# Substitutions in a nanobody directed at a Desulfonauticus DUF503 protein

The target was the DUF503 domain-containing protein from Desulfonauticus.

Target sequence: MLIGVLKIKFKLHAVFSLKEKRKIAQSLKQKIKNKYNIAIAEVNHQDSLDFLEFGIVTISNKMNQIESILKKVQNYIEAMSSEEIIEIHTDFFGY

Starting nanobody binder, numbered sequentially along the chain: QVQLVESGGGLVQAGGTLKLSCAASGSISSAKVLAWYRQAPGKQRELVASIYDDGDTDYADSVKGRFTISKDNAENTLYLRMNSLKPEDTAVYYCKASFRRGTRSESYWGQGTQVTVSS

All structures and binding effects described here were predicted computationally, and none was measured.

## 1. R100->D

The first trial substituted R100 in the binder's CDR3, which formed a salt bridge with target E78 and rested against target I88. The prediction for R100->D read as a probable loss in affinity, so the starting sequence remained the working design. The variant had no reliable pose. An aspartate here may have been repelled by the like charge of target E78.

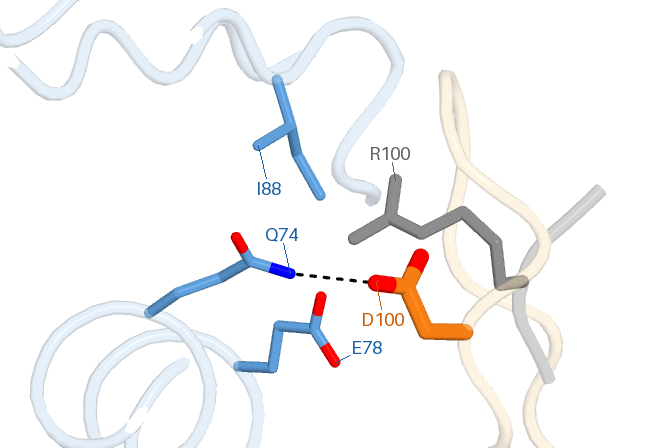
R100->D, with the old side chain gray, the new one orange, and target Q74, E78 and I88 blue. The close-ups each come from a single predicted structure, whose polar contacts are dashed; the text follows the consensus of the predictions, so the two can differ.

## 2. L34->M + R100->K + S105->M

Binder L34, in CDR1, had no steady target contact, while R100 paired with target E78. Binder S105, in CDR3, hydrogen-bonded to the same glutamate and met target I85 through packing and a backbone hydrogen bond. The model expected binding to fall, and the set was dropped. No dependable pose emerged. Methionine lacks serine's hydroxyl, but that loss could not be separated from the other changes.

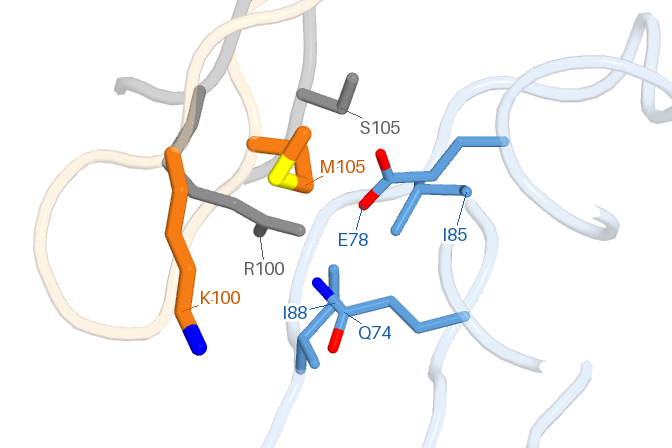
S105->M and R100->K with target Q74, E78, I85 and I88.

## 3. D54->W + K96->Y + S105->K

Binder D54, in CDR2, formed a salt bridge with target K71. In CDR3, K96 bonded to the backbone of target E78 and S81, and S105 engaged target E78 and I85. The variant was predicted to lose affinity and was discarded. Its placement was uncertain, although aromatic rings at binder positions 54 and 96 seemed poor replacements for the charged groups.

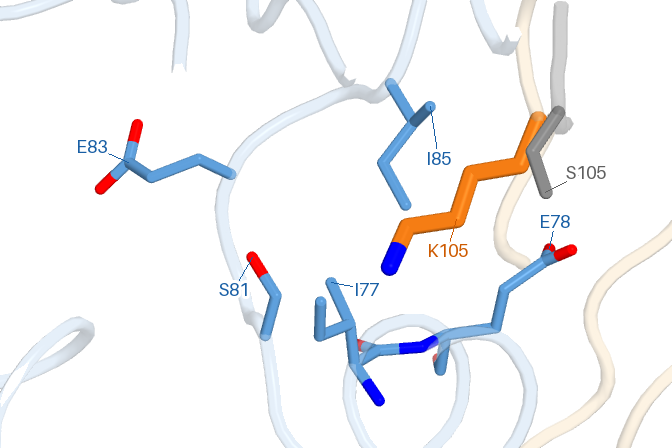
S105->K laid onto the earlier design's pose, with target I77, E78, S81, E83 and I85.

## 4. T103->N + S105->H

Binder T103 and S105 made backbone-to-backbone hydrogen bonds with target strand residues I88 and I85, and also contacted target H89 and E78, respectively. The computed call was weaker binding, and neither substitution was kept. The complex could not be modelled with confidence. The altered side chains may have disturbed the pairing of CDR3 with the strand.

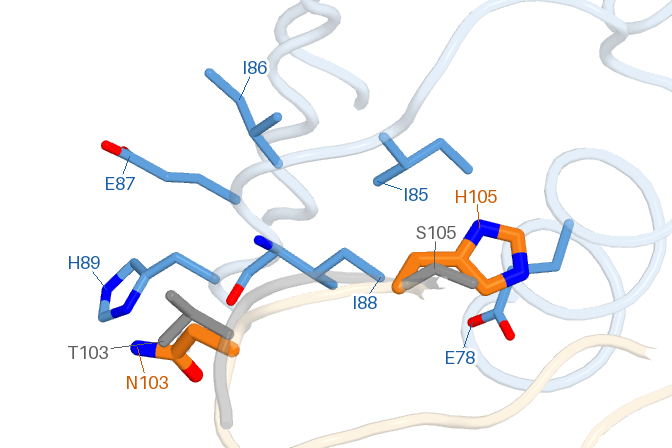
S105->H and T103->N with target E78 and I85 through H89.

## 5. R100->Q

This substitution put a neutral amide in place of the binder arginine that contacted target E78 and I88. It was assessed as probably a better binder and became the working design.

Binder Q100 stayed against target I88 and hydrogen-bonded to target Q74. In CDR1, K32 gained contact with target Q74 and N75, and V33 with target N75, while binder D54 lost its salt bridge to target K71. A positive charge at position 100 thus appeared dispensable when another polar contact replaced it.

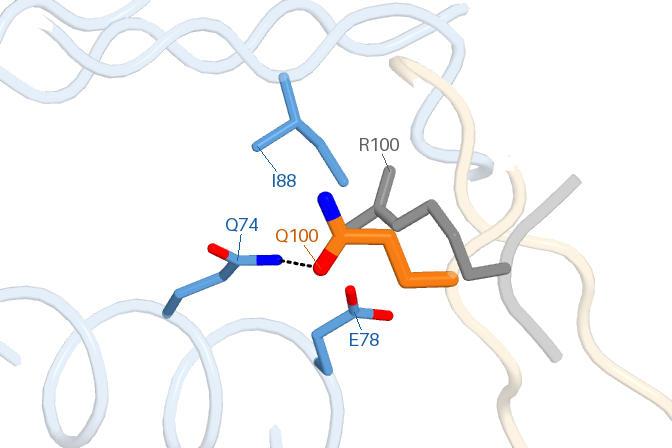
R100->Q with target Q74, E78 and I88.

## 6. V33->R + Y52->S

Binder V33 lay against target helix residues N75, E78 and A79, and Y52 in CDR2 also covered target N75 and A79. The prediction pointed to a large loss in affinity, and the working design stood. No reliable pose was found. Arginine may have crowded the helix, or serine may have left it uncovered.

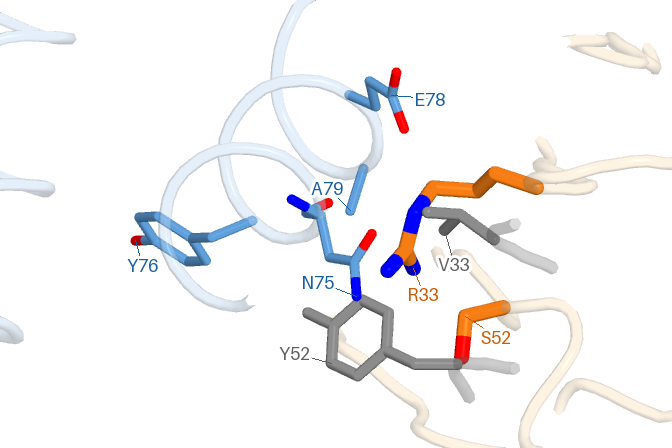
V33->R and Y52->S with target N75, Y76, E78 and A79.

## 7. R104->K + S105->G

In the binder's CDR3, R104 only grazed target I85, I86 and I88, whereas S105 bonded to target E78 and I85. The model expected binding to fall sharply, so the pair was dropped. New contacts could not be assigned. Glycine removes the hydroxyl and loosens the backbone, either of which could have weakened strand pairing, though it was not tested alone.

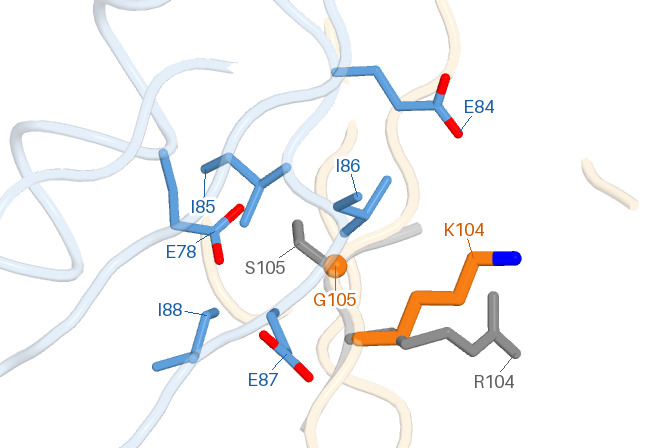
S105->G and R104->K with target E78 and E84 through I88.

## 8. Y52->V + D56->E + D58->N

Binder Y52 covered target N75 and A79, while its CDR2 neighbours D56 and D58 respectively brushed target K72 and formed a salt bridge with target K35. The variant was predicted to lose much of its affinity and was rejected. It had no well-defined placement. Removal of the ring at 52 and of the charge at 58 were both plausible causes.

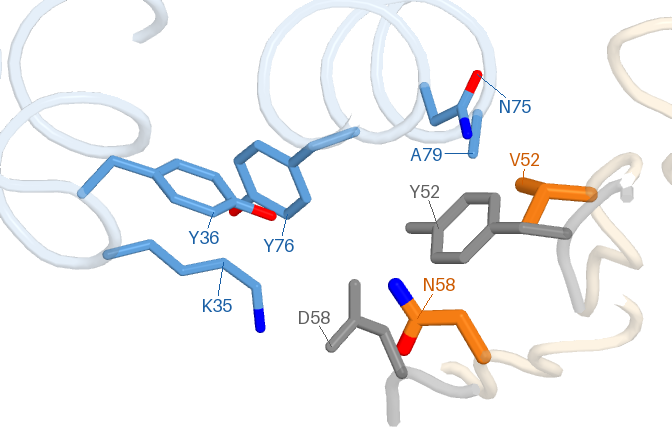
Y52->V and D58->N with target K35, Y36, N75, Y76 and A79.

## 9. Q100->M + T103->I

Binder Q100 bonded to target Q74 and leaned on target I88, whose backbone paired with binder T103. Computed binding was far down, and the working design was unchanged. The pose was unresolved. Both substitutions traded polar groups for hydrophobic ones, and methionine was unlikely to reproduce the amide's hydrogen bond.

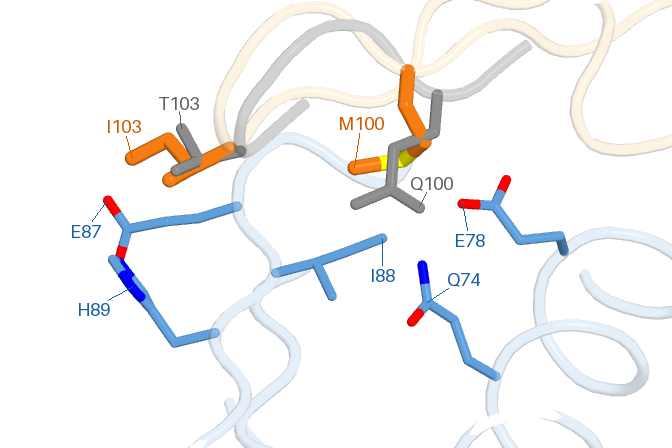
T103->I and Q100->M with target Q74, E78, E87, I88 and H89.

## 10. K32->N + V33->A

In the binder's CDR1, K32 touched target Q74 and hydrogen-bonded to target N75, and V33 lay against target N75, E78 and A79. The variant was rated as probably a far better binder and became the working design.

Binder N32 and A33 both contacted target E78, and the alanine retained target A79. In CDR2, Y52 reached target Y76, D53 bonded to target N75, and D54 formed a salt bridge with target K72. The smaller CDR1 side chains may together have let CDR2 settle more closely on the helix.

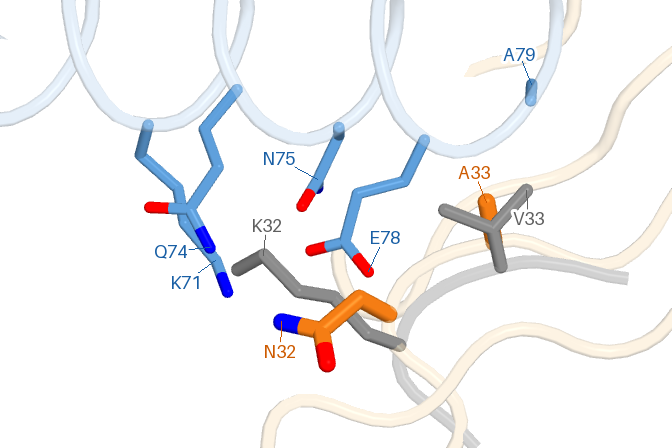
K32->N and V33->A with target K71, Q74, N75, E78 and A79.

## 11. I28->T + S98->A + F99->Y

Binder I28, in CDR1, made no lasting target contact. In CDR3, S98 rested on target E78 and bonded to its backbone, while F99 only skimmed that glutamate. The result read as a probable loss in affinity, and the set was not retained.

Binder A98 kept the packing without the hydrogen bond, T28 and Y99 added no contacts, and S105 gained packing against target E78. These changes did not clearly explain the loss.

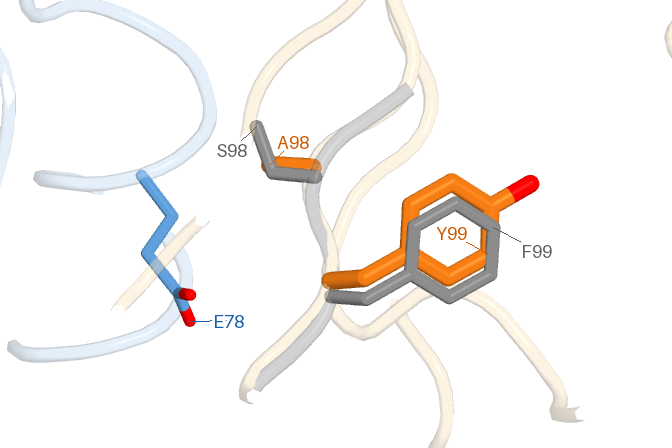
S98->A and F99->Y with target E78.

## 12. S50->N + D54->T + S98->Y

In the binder's CDR2, S50 lightly touched target A79 and D54 paired with target K72, while binder S98 sat against target E78. The model expected a steep fall in binding, and the variant was discarded. No trustworthy pose remained. Tyrosine may have been too bulky at 98, and the charge removed at 54 may also have mattered.

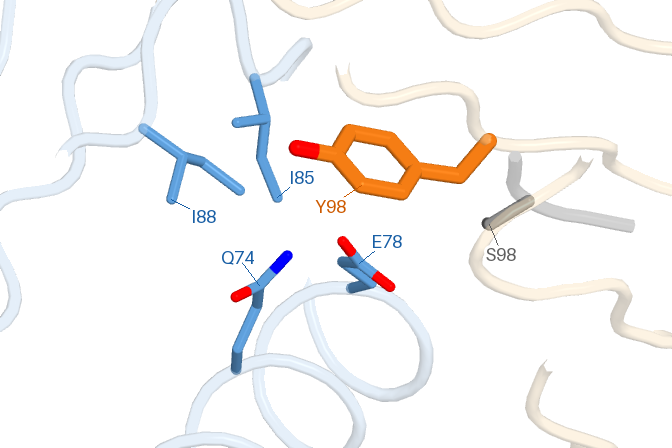
S98->Y with target Q74, E78, I85 and I88.

## 13. Y52->K + F99->V

Binder Y52 spanned target N75, Y76 and A79, whereas binder F99 made only marginal contact with target E78. The variant was predicted to have far lower affinity and was not kept. Its contacts were undetermined. A flexible, charged lysine probably replaced the flat ring poorly, although an effect of valine on CDR3 could not be excluded.

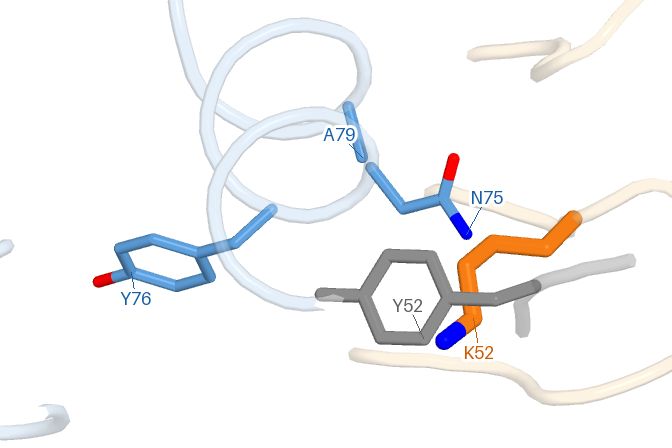
Y52->K with target N75, Y76 and A79.

## 14. D56->H + S98->G + T103->H

Binder D56 by now formed a salt bridge with target K72. Binder S98 bonded to the backbone of target E78, and binder T103 engaged target I88 and H89. The model's call was much weaker binding, so the working design stood. The variant could not be placed reliably. A lost charge pair, a looser CDR3 or crowding at the strand could each have contributed.

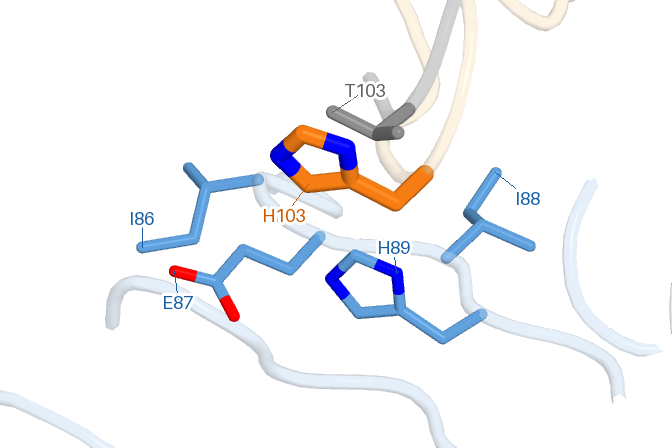
T103->H laid onto the earlier design's pose, with target I86, E87, I88 and H89.

## 15. S30->D + K96->R + E106->V

Binder K96 hydrogen-bonded to the backbone of target E78 and S81, while S30 in CDR1 and E106 in CDR3 had no persistent target contact. The variant was assessed as probably a better binder, and all three substitutions entered the working design.

Binder R96 bonded to the backbone of target A79 and S81. Binder N32 gained hydrogen bonds to target N75 and E78, and binder S105 pressed against that glutamate. Arginine's broad donor group may suit the exposed carbonyls at the helix end, although binder D30 and V106, still without steady contacts, could have acted indirectly.

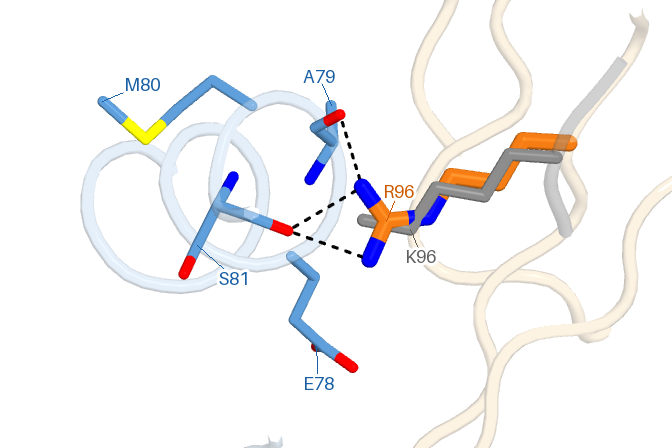
K96->R with target E78, A79, M80 and S81.

## 16. S98->A + F99->Y

Binder S98 still rested on target E78 and bonded to its backbone, and binder F99 scarcely reached it. The model expected binding to rise, and the pair was carried forward.

Binder A98 kept only the packing, and Y99 remained peripheral. Binder R96 gained a bond to the backbone of target E78, perhaps compensating for the serine. Binder N32 exchanged its bond to target N75 for one to target K71, and binder A33 lost contact with target E78. The contrast with trial 11 suggested either that I28->T had been harmful or that this pair depended on the substitutions from trial 15.

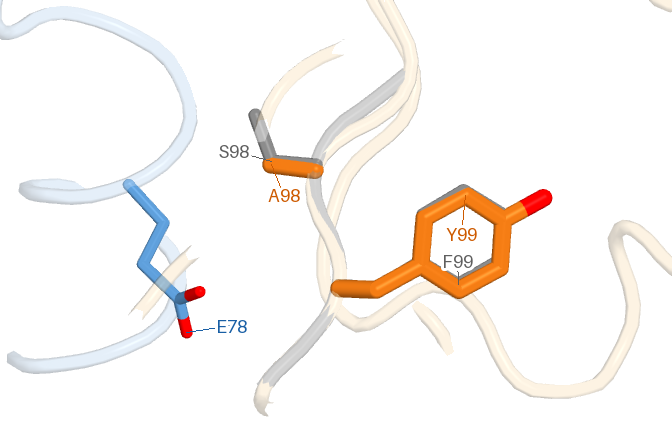
S98->A and F99->Y with target E78.

## 17. A98->K + Q100->I

Binder A98 sat against target E78, and binder Q100 contacted target Q74 and I88. The variant was predicted to suffer a large loss of affinity and was dropped. No clear pose was obtained. Lysine may not have fitted the space at 98, and isoleucine offered no side-chain hydrogen bond to target Q74.

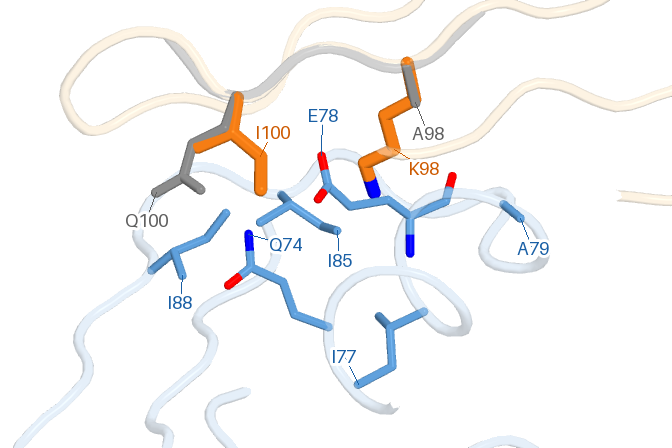
Q100->I and A98->K laid onto the earlier design's pose, with target Q74, I77, E78, A79, I85 and I88.

## 18. D58->E + R96->H

Binder D58 paired with target K35, and binder R96 bonded to the backbone of target E78, A79 and S81. Computed binding was sharply down, and the working design was retained.

The variant adopted a different pose. Binder E58 touched target K62 and bonded to target N64, while binder H96 lay against target F92 and bonded to its backbone. Histidine may have been too short to hold the helix end, though the longer acid could also have contributed.

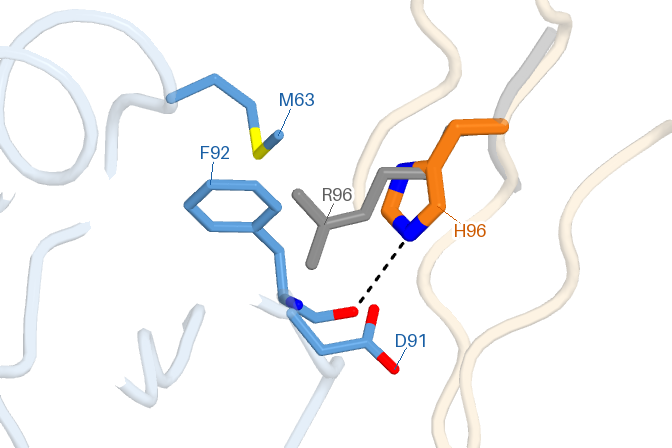
R96->H with the old binder laid onto the new pose, beside target M63, D91 and F92.

## 19. Y52->H

This substitution put a smaller, more polar ring in place of binder Y52, which covered target N75, Y76 and A79. The prediction read as a large loss in affinity, and tyrosine was retained.

Binder H52 kept target N75 and Y76 but no longer reached A79. Binder D58 gained contact with target Y76, and binder N32 lost its bond to target K71. As a single substitution, it suggested that tyrosine's fuller coverage of the helix mattered, consistent with the variants carrying serine, valine or lysine there.

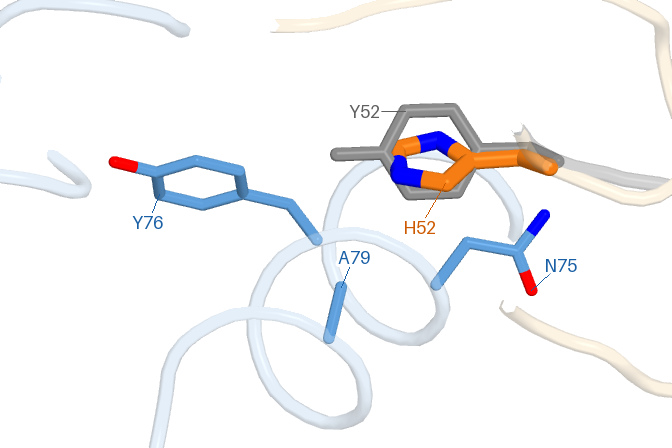
Y52->H with target N75, Y76 and A79.

## Final design and interface preferences

The best design came from trial 16 and carried S30->D + K32->N + V33->A + K96->R + S98->A + F99->Y + R100->Q + E106->V. It was predicted to bind far better than the start, with a confidently modelled interface.

Final sequence: QVQLVESGGGLVQAGGTLKLSCAASGSISDANALAWYRQAPGKQRELVASIYDDGDTDYADSVKGRFTISKDNAENTLYLRMNSLKPEDTAVYYCRAAYQRGTRSVSYWGQGTQVTVSS

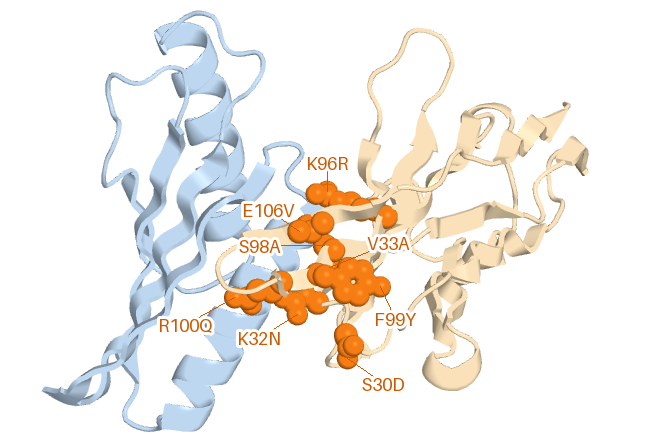
The final complex, with the target pale blue, the binder pale orange, and side chains that differ from the start as orange spheres.

The predictions favored a binder that held both the target helix from K71 to M80 and the target strand from I85 to I88. Against the helix, they favored tyrosine at binder position 52, compact N32 and A33, and a small residue at 98. Binder R96 and framework Y37 bonded to backbone at the helix end, and framework L47 met target M80. Binder aspartates 53, 54, 56 and 58 complemented target K71, K72 and K35. Along the strand, binder T103 and S105 supplied backbone pairing, while neutral, polar Q100 bridged target Q74 and I88.

The clearest changes to avoid, each tested alone, were aspartate at binder position 100 and histidine at 52. With less certainty, because they came in combinations, the predictions also disfavored large side chains at 33 or 98, rings at 96, hydrophobic residues at 100, removal of the acids at 54, 56 or 58, and replacement of binder T103 or S105.